Side-chain replacements in a minibinder against a Streptomyces protein

The starting design is a 90-residue minibinder that sets three helices and two loop segments against its target, a ketopantoate reductase C-terminal domain-containing protein from Streptomyces. Every structure and binding effect described here is a computational prediction, not a measurement.

Target sequence, possibly one domain of the protein: MERIRAVLEAAGIDAPVPERVMTAMWHKWVFITTFGAVTSLMRGTVGDVYDTPGGPALGPAVLDEAAAVAAAAGHPVPEEERAATLAVVSASGSPMVPSLYRDLTAGHPTEVEHLFGDLTDRARDFNVATPLLDLATLHLRVHQRRVGAPAAGL

Starting design: SDEEEEEEIYLFMYVFLQSKLKERLEKGGSFLTKKEIDEKAEKYFKEFLKAYKKFLKKVGGSSDSISSYSEEELKSLKKKFRFFMQLIFA

The predicted pose of the binder on its target:
Amino acid sequence: MERIRAVLEAAGIDAPVPERVMTAMWHKWVFITTFGAVTSLMRGTVGDVYDTPGGPALGPAVLDEAAAVAAAAGHPVPEEERAATLAVVSASGSPMVPSLYRDLTAGHPTEVEHLFGDLTDRARDFNVATPLLDLATLHLRVHQRRVGAPAAGL
Amino acid sequence: SDEEEEEEIYLFMYVFLQSKLKERLEKGGSFLTKKEIDEKAEKYFKEFLKAYKKFLKKVGGSSDSISSYSEEELKSLKKKFRFFMQLIFA
């Protein structure tokens, strides 16, 4: 691994090189599903959710579900990574939304199955309870049904 | 050995896509929607394969292991590449 890292750096690639790539990908998966679930379930920006009474609890609750799946997969989310995720997805006044939310609000198909469906399938395999992620998945699947339905004229 | 080779190609894939994201953001672009991922996936995967072949030449000095991939192995690699795109660009 150190030889590969040295070659990548010598090649002039200006990007971070993770110690464990699949762990880095799991942490991104936790991040994006938390971000997606918070904004899609509530149909608002991070700040819209956080600045609503009861809203500050949502981000941590969804994150802890996704992190439990990652931990069961052998890729635990350390406190530093958890805090970095919450700084983005649970922040007062933030206008941030993910690409998933932009697809949702534009009435376009979303990546629901690859981002949420696959994650909740793994939750089932690991016997990890993910009720909030399950609701987000259901919400997005209902959206997919609506945007994939034929025009009126049944 | 097969697991180590998979870790190597996935590490390169991650770094490649992070570099692409950085370039996009520096030019004022944004994260990609599903449609944009679908539109760019084929082009980026071809660029990734070309870049990875150059990397293998530097690291190994001779053999190009990706040239020996079957159609099924390339299809599987392309699926993984698209998943990395979804996680990194979303």

Binder helix 1 lies along the target's N-terminal region, with L11, Y14 and V15 on mostly nonpolar residues. In helix 2, binder K34 meets target D103 and P109 to E111, while binder F55 rests on target I4, V7 and L8. Helix 3 covers target M22, M25, K28 and W29 and reaches target E111 and H114. The binder's loop at F31 and L32 and its terminal A90 make backbone hydrogen bonds around target S99 and R102.

Each mutant is built from and compared with the current lead, initially the starting design. All replacements are in the binder.

1. After F84W, the predicted affinity is about the same. In helix 3, F84 lies against target M22 and M25, and the larger tryptophan keeps both while reaching target V21. The patch appears to have room for a bigger ring without rewarding it. The replacement is set aside.

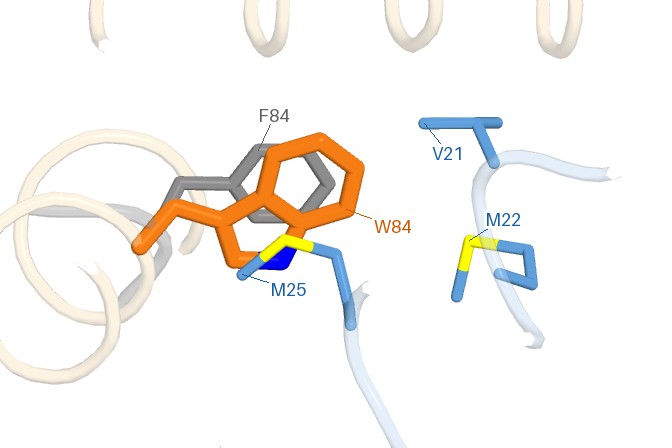
F84W beside target V21, M22 and M25, with the old side chain gray, the new one orange and target residues blue. In every panel, a dashed line is a polar contact in that particular model; the discussion ignores those that don't recur across predictions.

2. Modelling places S19Q about level with the current lead, which stays. Serine in helix 1 only grazes target I13 and A15, and glutamine only grazes I13. Elsewhere, binder E8 gains a hydrogen bond to the target M1 backbone and binder Q18 settles on target A15. Position 19 itself seems too peripheral to matter much.

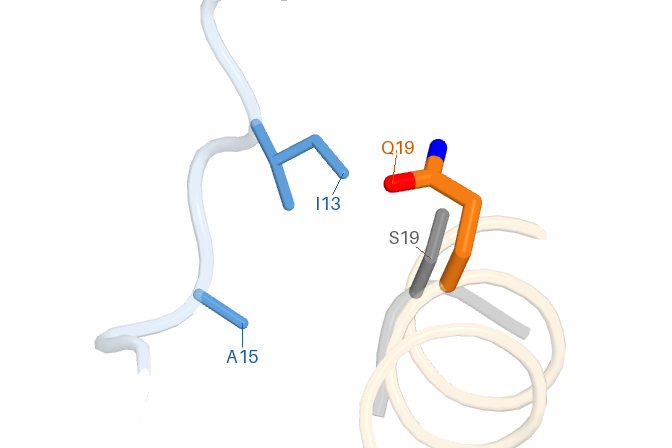
S19Q with target I13 and A15.

3. The mutant combines S19Q and F84W. Predicted outcome: little change in affinity. Q19 skims target I13, D14 and A15, and W84 again adds target V21 to the two methionines. Pairing the replacements reveals no cooperation, and the pair is not kept.

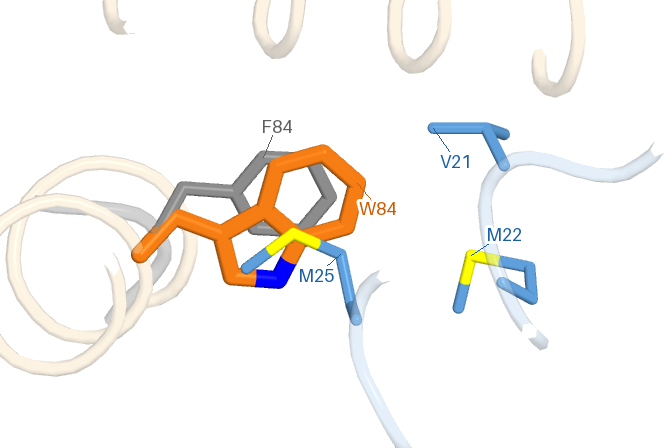
F84W in the double mutant, with target V21, M22 and M25.

4. After Y10V and K34V, the computed affinity is far lower. In helix 1, position 10 trades target M22 for V21. Binder V34 keeps the backbone hydrogen bond to target D103 but no longer reaches target P109. Binder T33 also loses target D103, and binder A90 loses target I32. Shorter side chains may seat the binder less well, but the cost cannot be assigned to either replacement. Both are dropped.

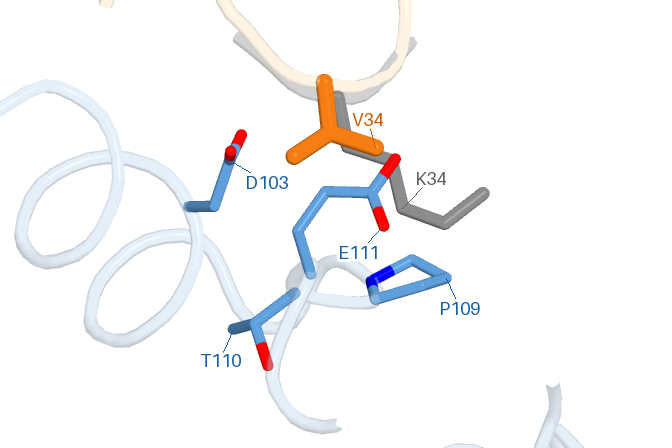
K34V with target D103, P109, T110 and E111.

5. The prediction for F31Y is roughly level with the current lead. This loop residue hydrogen-bonds to target R102 through its backbone before and after, which probably explains why a ring hydroxyl matters little. Binder E8 again gains its bond to target M1 without evident benefit. F31 stays.

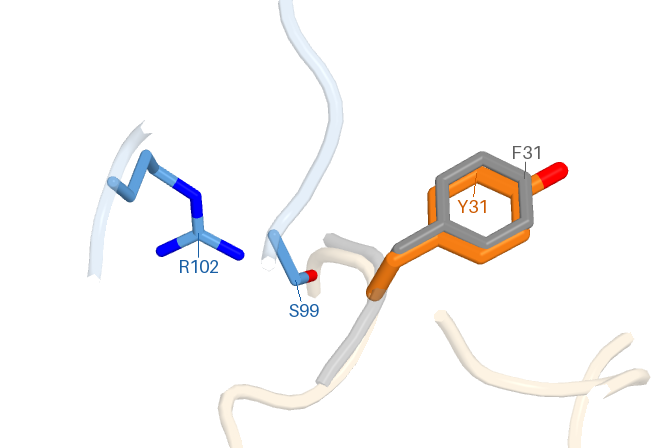
F31Y with target S99 and R102.

6. The mutant carries F55I and F83L. Predicted outcome: loss of affinity. Where F55 covers target I4, V7 and L8, isoleucine only brushes the first two. In helix 3, F83 rests on target W29, whereas leucine finds no stable contact. Thinner hydrophobic packing at either site or both is the likely cause, and neither replacement is kept.

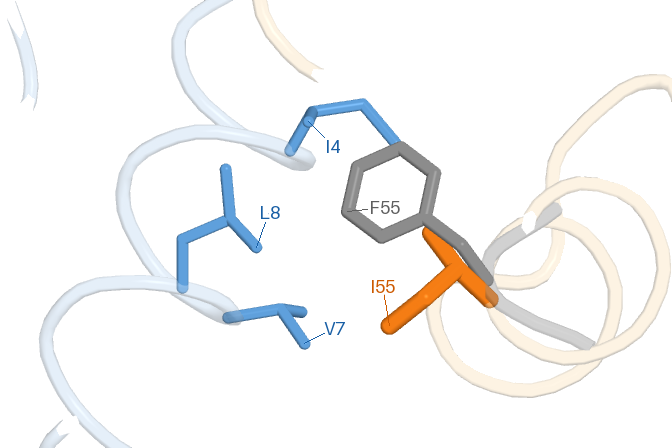
F55I with target I4, V7 and L8.

7. After L11K, the expected affinity is lower. Leucine in helix 1 sits among target M1, L8, V17 and P18. Lysine keeps only M1 of these, turning to target V21 and a hydrogen bond with the target E19 backbone. Binder V15 loses target I13, and binder F55 loses target L8. A charged group seems ill suited to this nonpolar patch, so L11 remains.

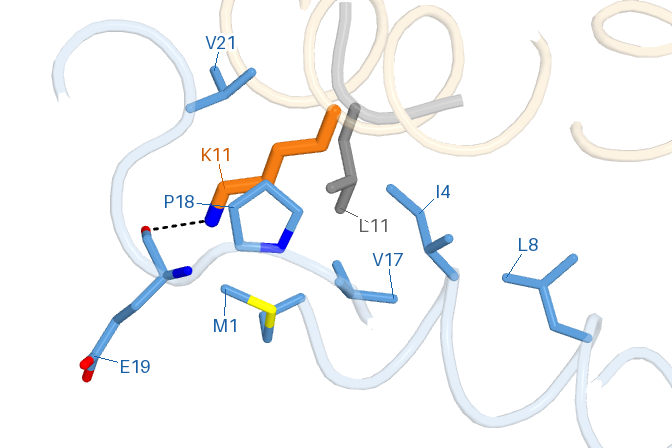
L11K with target M1, L8, V17, P18, E19 and V21.

8. Modelling puts Y14F with F83H far below the current lead. Without its hydroxyl, position 14 in helix 1 loses target A24 but keeps target P18, V21, M25 and K28. Histidine at 83 still meets target W29. Such modest contact changes do not explain so large a drop, and the two replacements are not separated. Both are discarded.

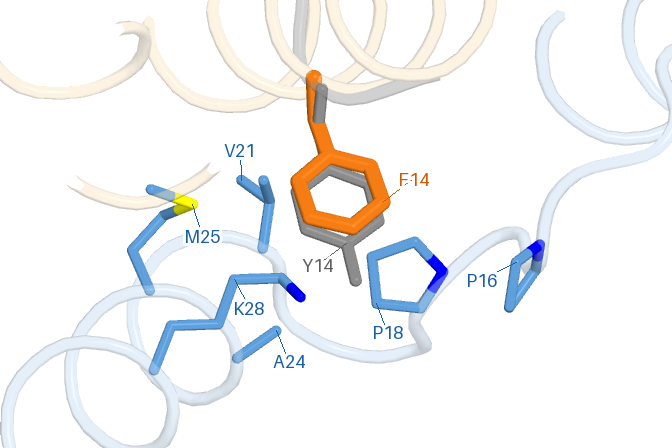
Y14F with target P18, V21, A24, M25 and K28.

9. The mutant pairs F84W with A90N. Predicted outcome: gain of affinity. Terminal A90 touches target I32 and bonds to target S99 through its backbone. Asparagine retains both interactions, lies against S99 and adds hydrogen bonds to the backbone of target S99 and L100. W84 adds target V21 as before. Since F84W alone is neutral, the gain probably comes from the new amide, though it may need W84 alongside. This mutant becomes the current lead.

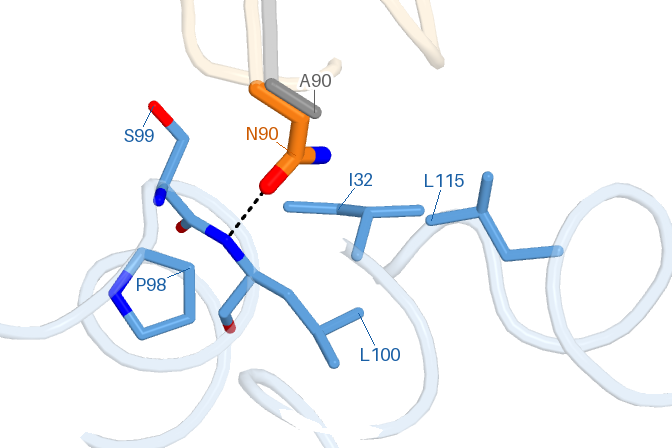
A90N with target I32, P98, S99, L100 and L115.

10. After Q18V, the modelled affinity is lower. Glutamine in helix 1 makes only glancing contact with target A15 and K28. Valine sits more firmly on A15, and binder K22 gains a hydrogen bond to the target D14 backbone, so the contacts do not account for the loss. Valine's weaker helix preference is one possible reason. Q18 is retained.

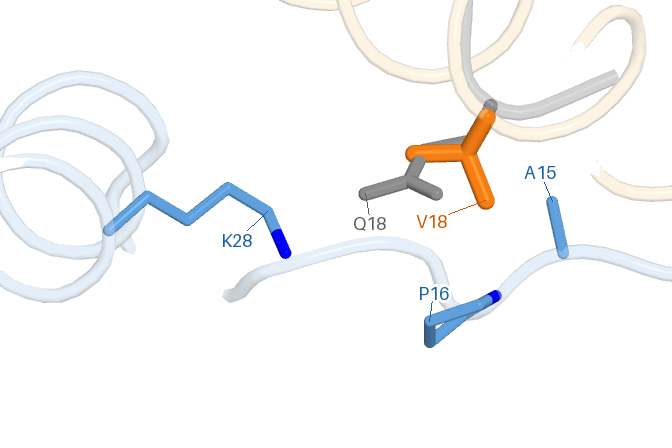
Q18V with target A15, P16 and K28.

11. The prediction for Y10I falls far below the current lead. Tyrosine rests on target M22, isoleucine touches both M22 and target V21, and binder L11 also gains V21. The added contacts leave the drop unexplained. Both mutants with a β-branched residue here fare badly, suggesting that the aromatic ring matters or that branching disturbs helix 1. Y10 stays.

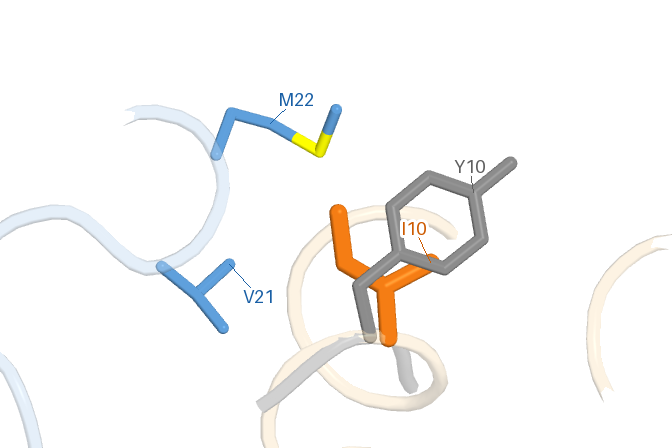
Y10I with target V21 and M22.

12. The replacement is F55L. Predicted outcome: essentially unchanged affinity. Leucine holds target I4 and V7 but gives up target L8, while binder V59 picks up target R3. The ring thus appears dispensable, and the loss in mutant 6 may reflect isoleucine's looser fit, F83L, or both. The current lead keeps F55.

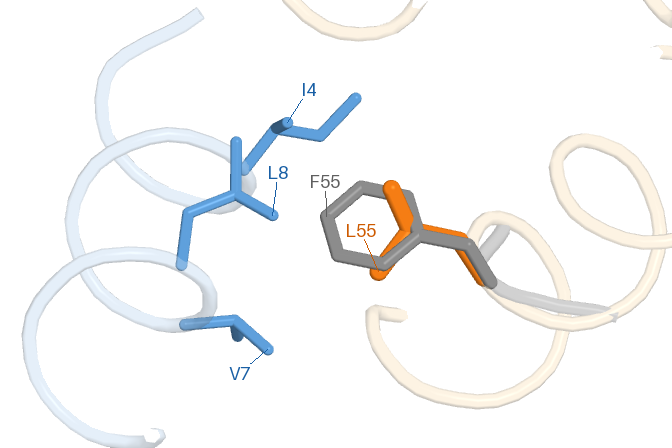
F55L with target I4, V7 and L8.

13. After E8Q and D38A, the predicted affinity is lower. In helix 1, Q8 stays on target I4 but loses glutamate's packing and hydrogen bond with target M1. In helix 2, A38 removes a negative charge near target E111, which looks helpful, yet the salt bridge from binder R82 to E111 also disappears. D38 may help position R82, although either replacement could carry the cost. Neither is adopted.

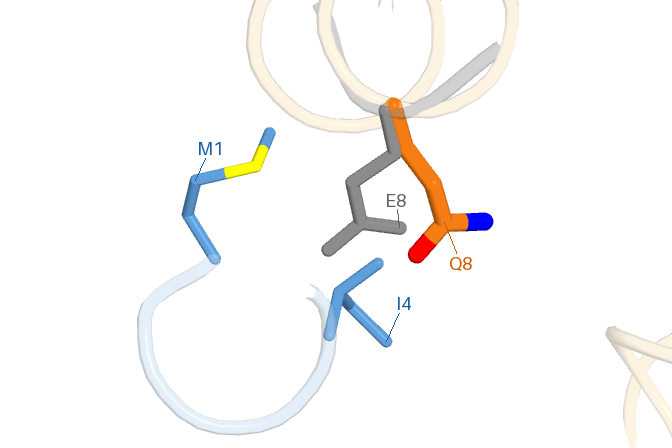
E8Q with target M1 and I4.

14. Modelling places Q86L above the current lead. Glutamine in helix 3 lies against target E111 and hydrogen-bonds to it. Leucine forgoes that bond and packs against both E111 and target H114. Covering the glutamate's carbon chain and the histidine ring may be worth more than a polar bond that competes with water. Q86L joins F84W and A90N in the current lead.

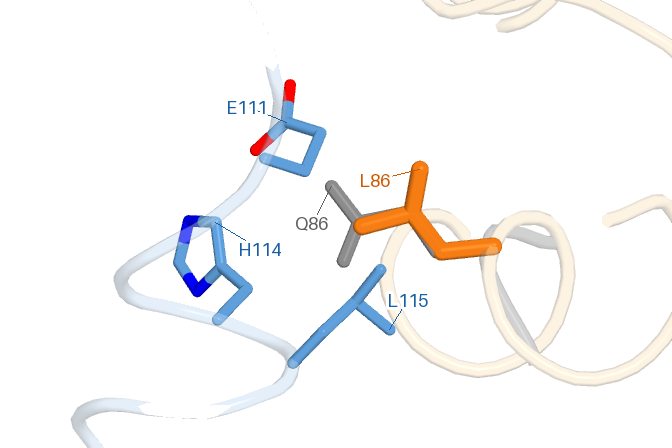
Q86L with target E111, H114 and L115.

15. The mutant carries L32A and N90D. Predicted outcome: loss of affinity. In the loop, binder A32 preserves the backbone hydrogen bond to target S99. D90 still touches target I32 and bonds to S99, but loses the backbone-to-backbone bond there and the bond to target L100. Aspartate's charge and lack of a side-chain hydrogen donor may suit this site poorly, though trimming binder L32 could also contribute. Both are dropped.

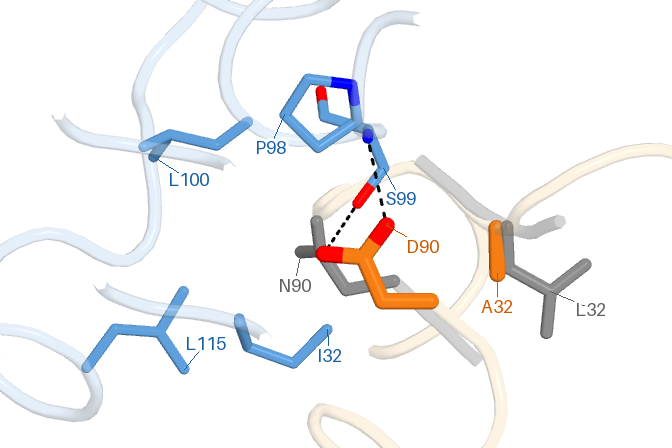
N90D and L32A with target I32, P98, S99, L100 and L115.

16. After K34E and L87K, the computed affinity is far lower. The mutant cannot be placed reliably on the target, so its contacts are unknown. In the current lead, K34 forms a salt bridge with target E111, and L87 in helix 3 lies on target M25 and W29. Glutamate would plausibly repel E111, and lysine would bring charge into a hydrophobic patch, but their effects are not isolated. Neither is kept.

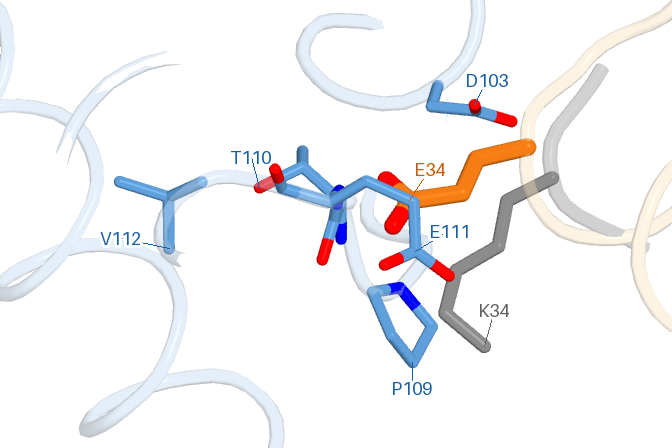
K34E laid onto the earlier design's pose, with target D103, P109, T110, E111 and V112.

The best design overall carries F84W, Q86L and A90N. It is predicted to bind better than the starting design, and its interface is modelled with confidence.

Final design: SDEEEEEEIYLFMYVFLQSKLKERLEKGGSFLTKKEIDEKAEKYFKEFLKAYKKFLKKVGGSSDSISSYSEEELKSLKKKFRFWMLLIFN

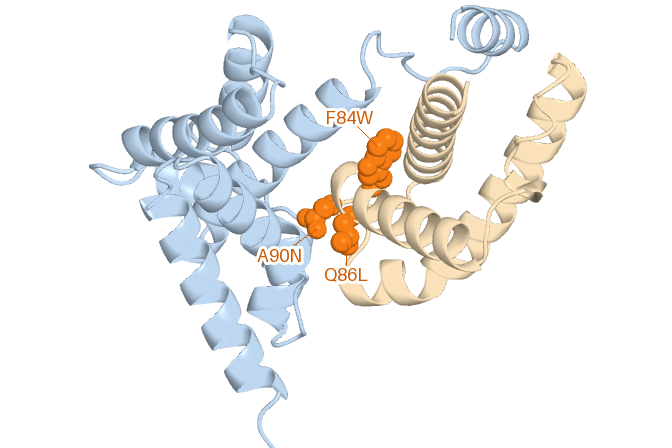
The final complex, with the target pale blue, the binder pale orange and the side chains that differ from the start as orange spheres.

The predictions favor a binder with a hydrophobic face and a few well-placed polar groups. The clearest preferences are leucine at binder position 86, against target E111 and H114, and asparagine at 90, tested alongside W84, bonding to the backbone of target S99 and L100. In helix 1, single replacements support tyrosine at 10, nonpolar leucine at 11 and glutamine at 18. Paired replacements argue less directly for keeping binder Y14, F83 and L87 on the target's nonpolar surface, E8 near its N-terminus, and K34 and D38 near its E111.

Binder positions 19, 31, 55 and 84 tolerate glutamine, tyrosine, leucine and tryptophan, respectively. The predictions disfavor β-branched residues at 10 and 18 and lysine at 11, and more tentatively lysine at 87 and acids at 34 or 90. Extra contacts alone are a poor guide, since several mutants gain them with no rise in predicted affinity.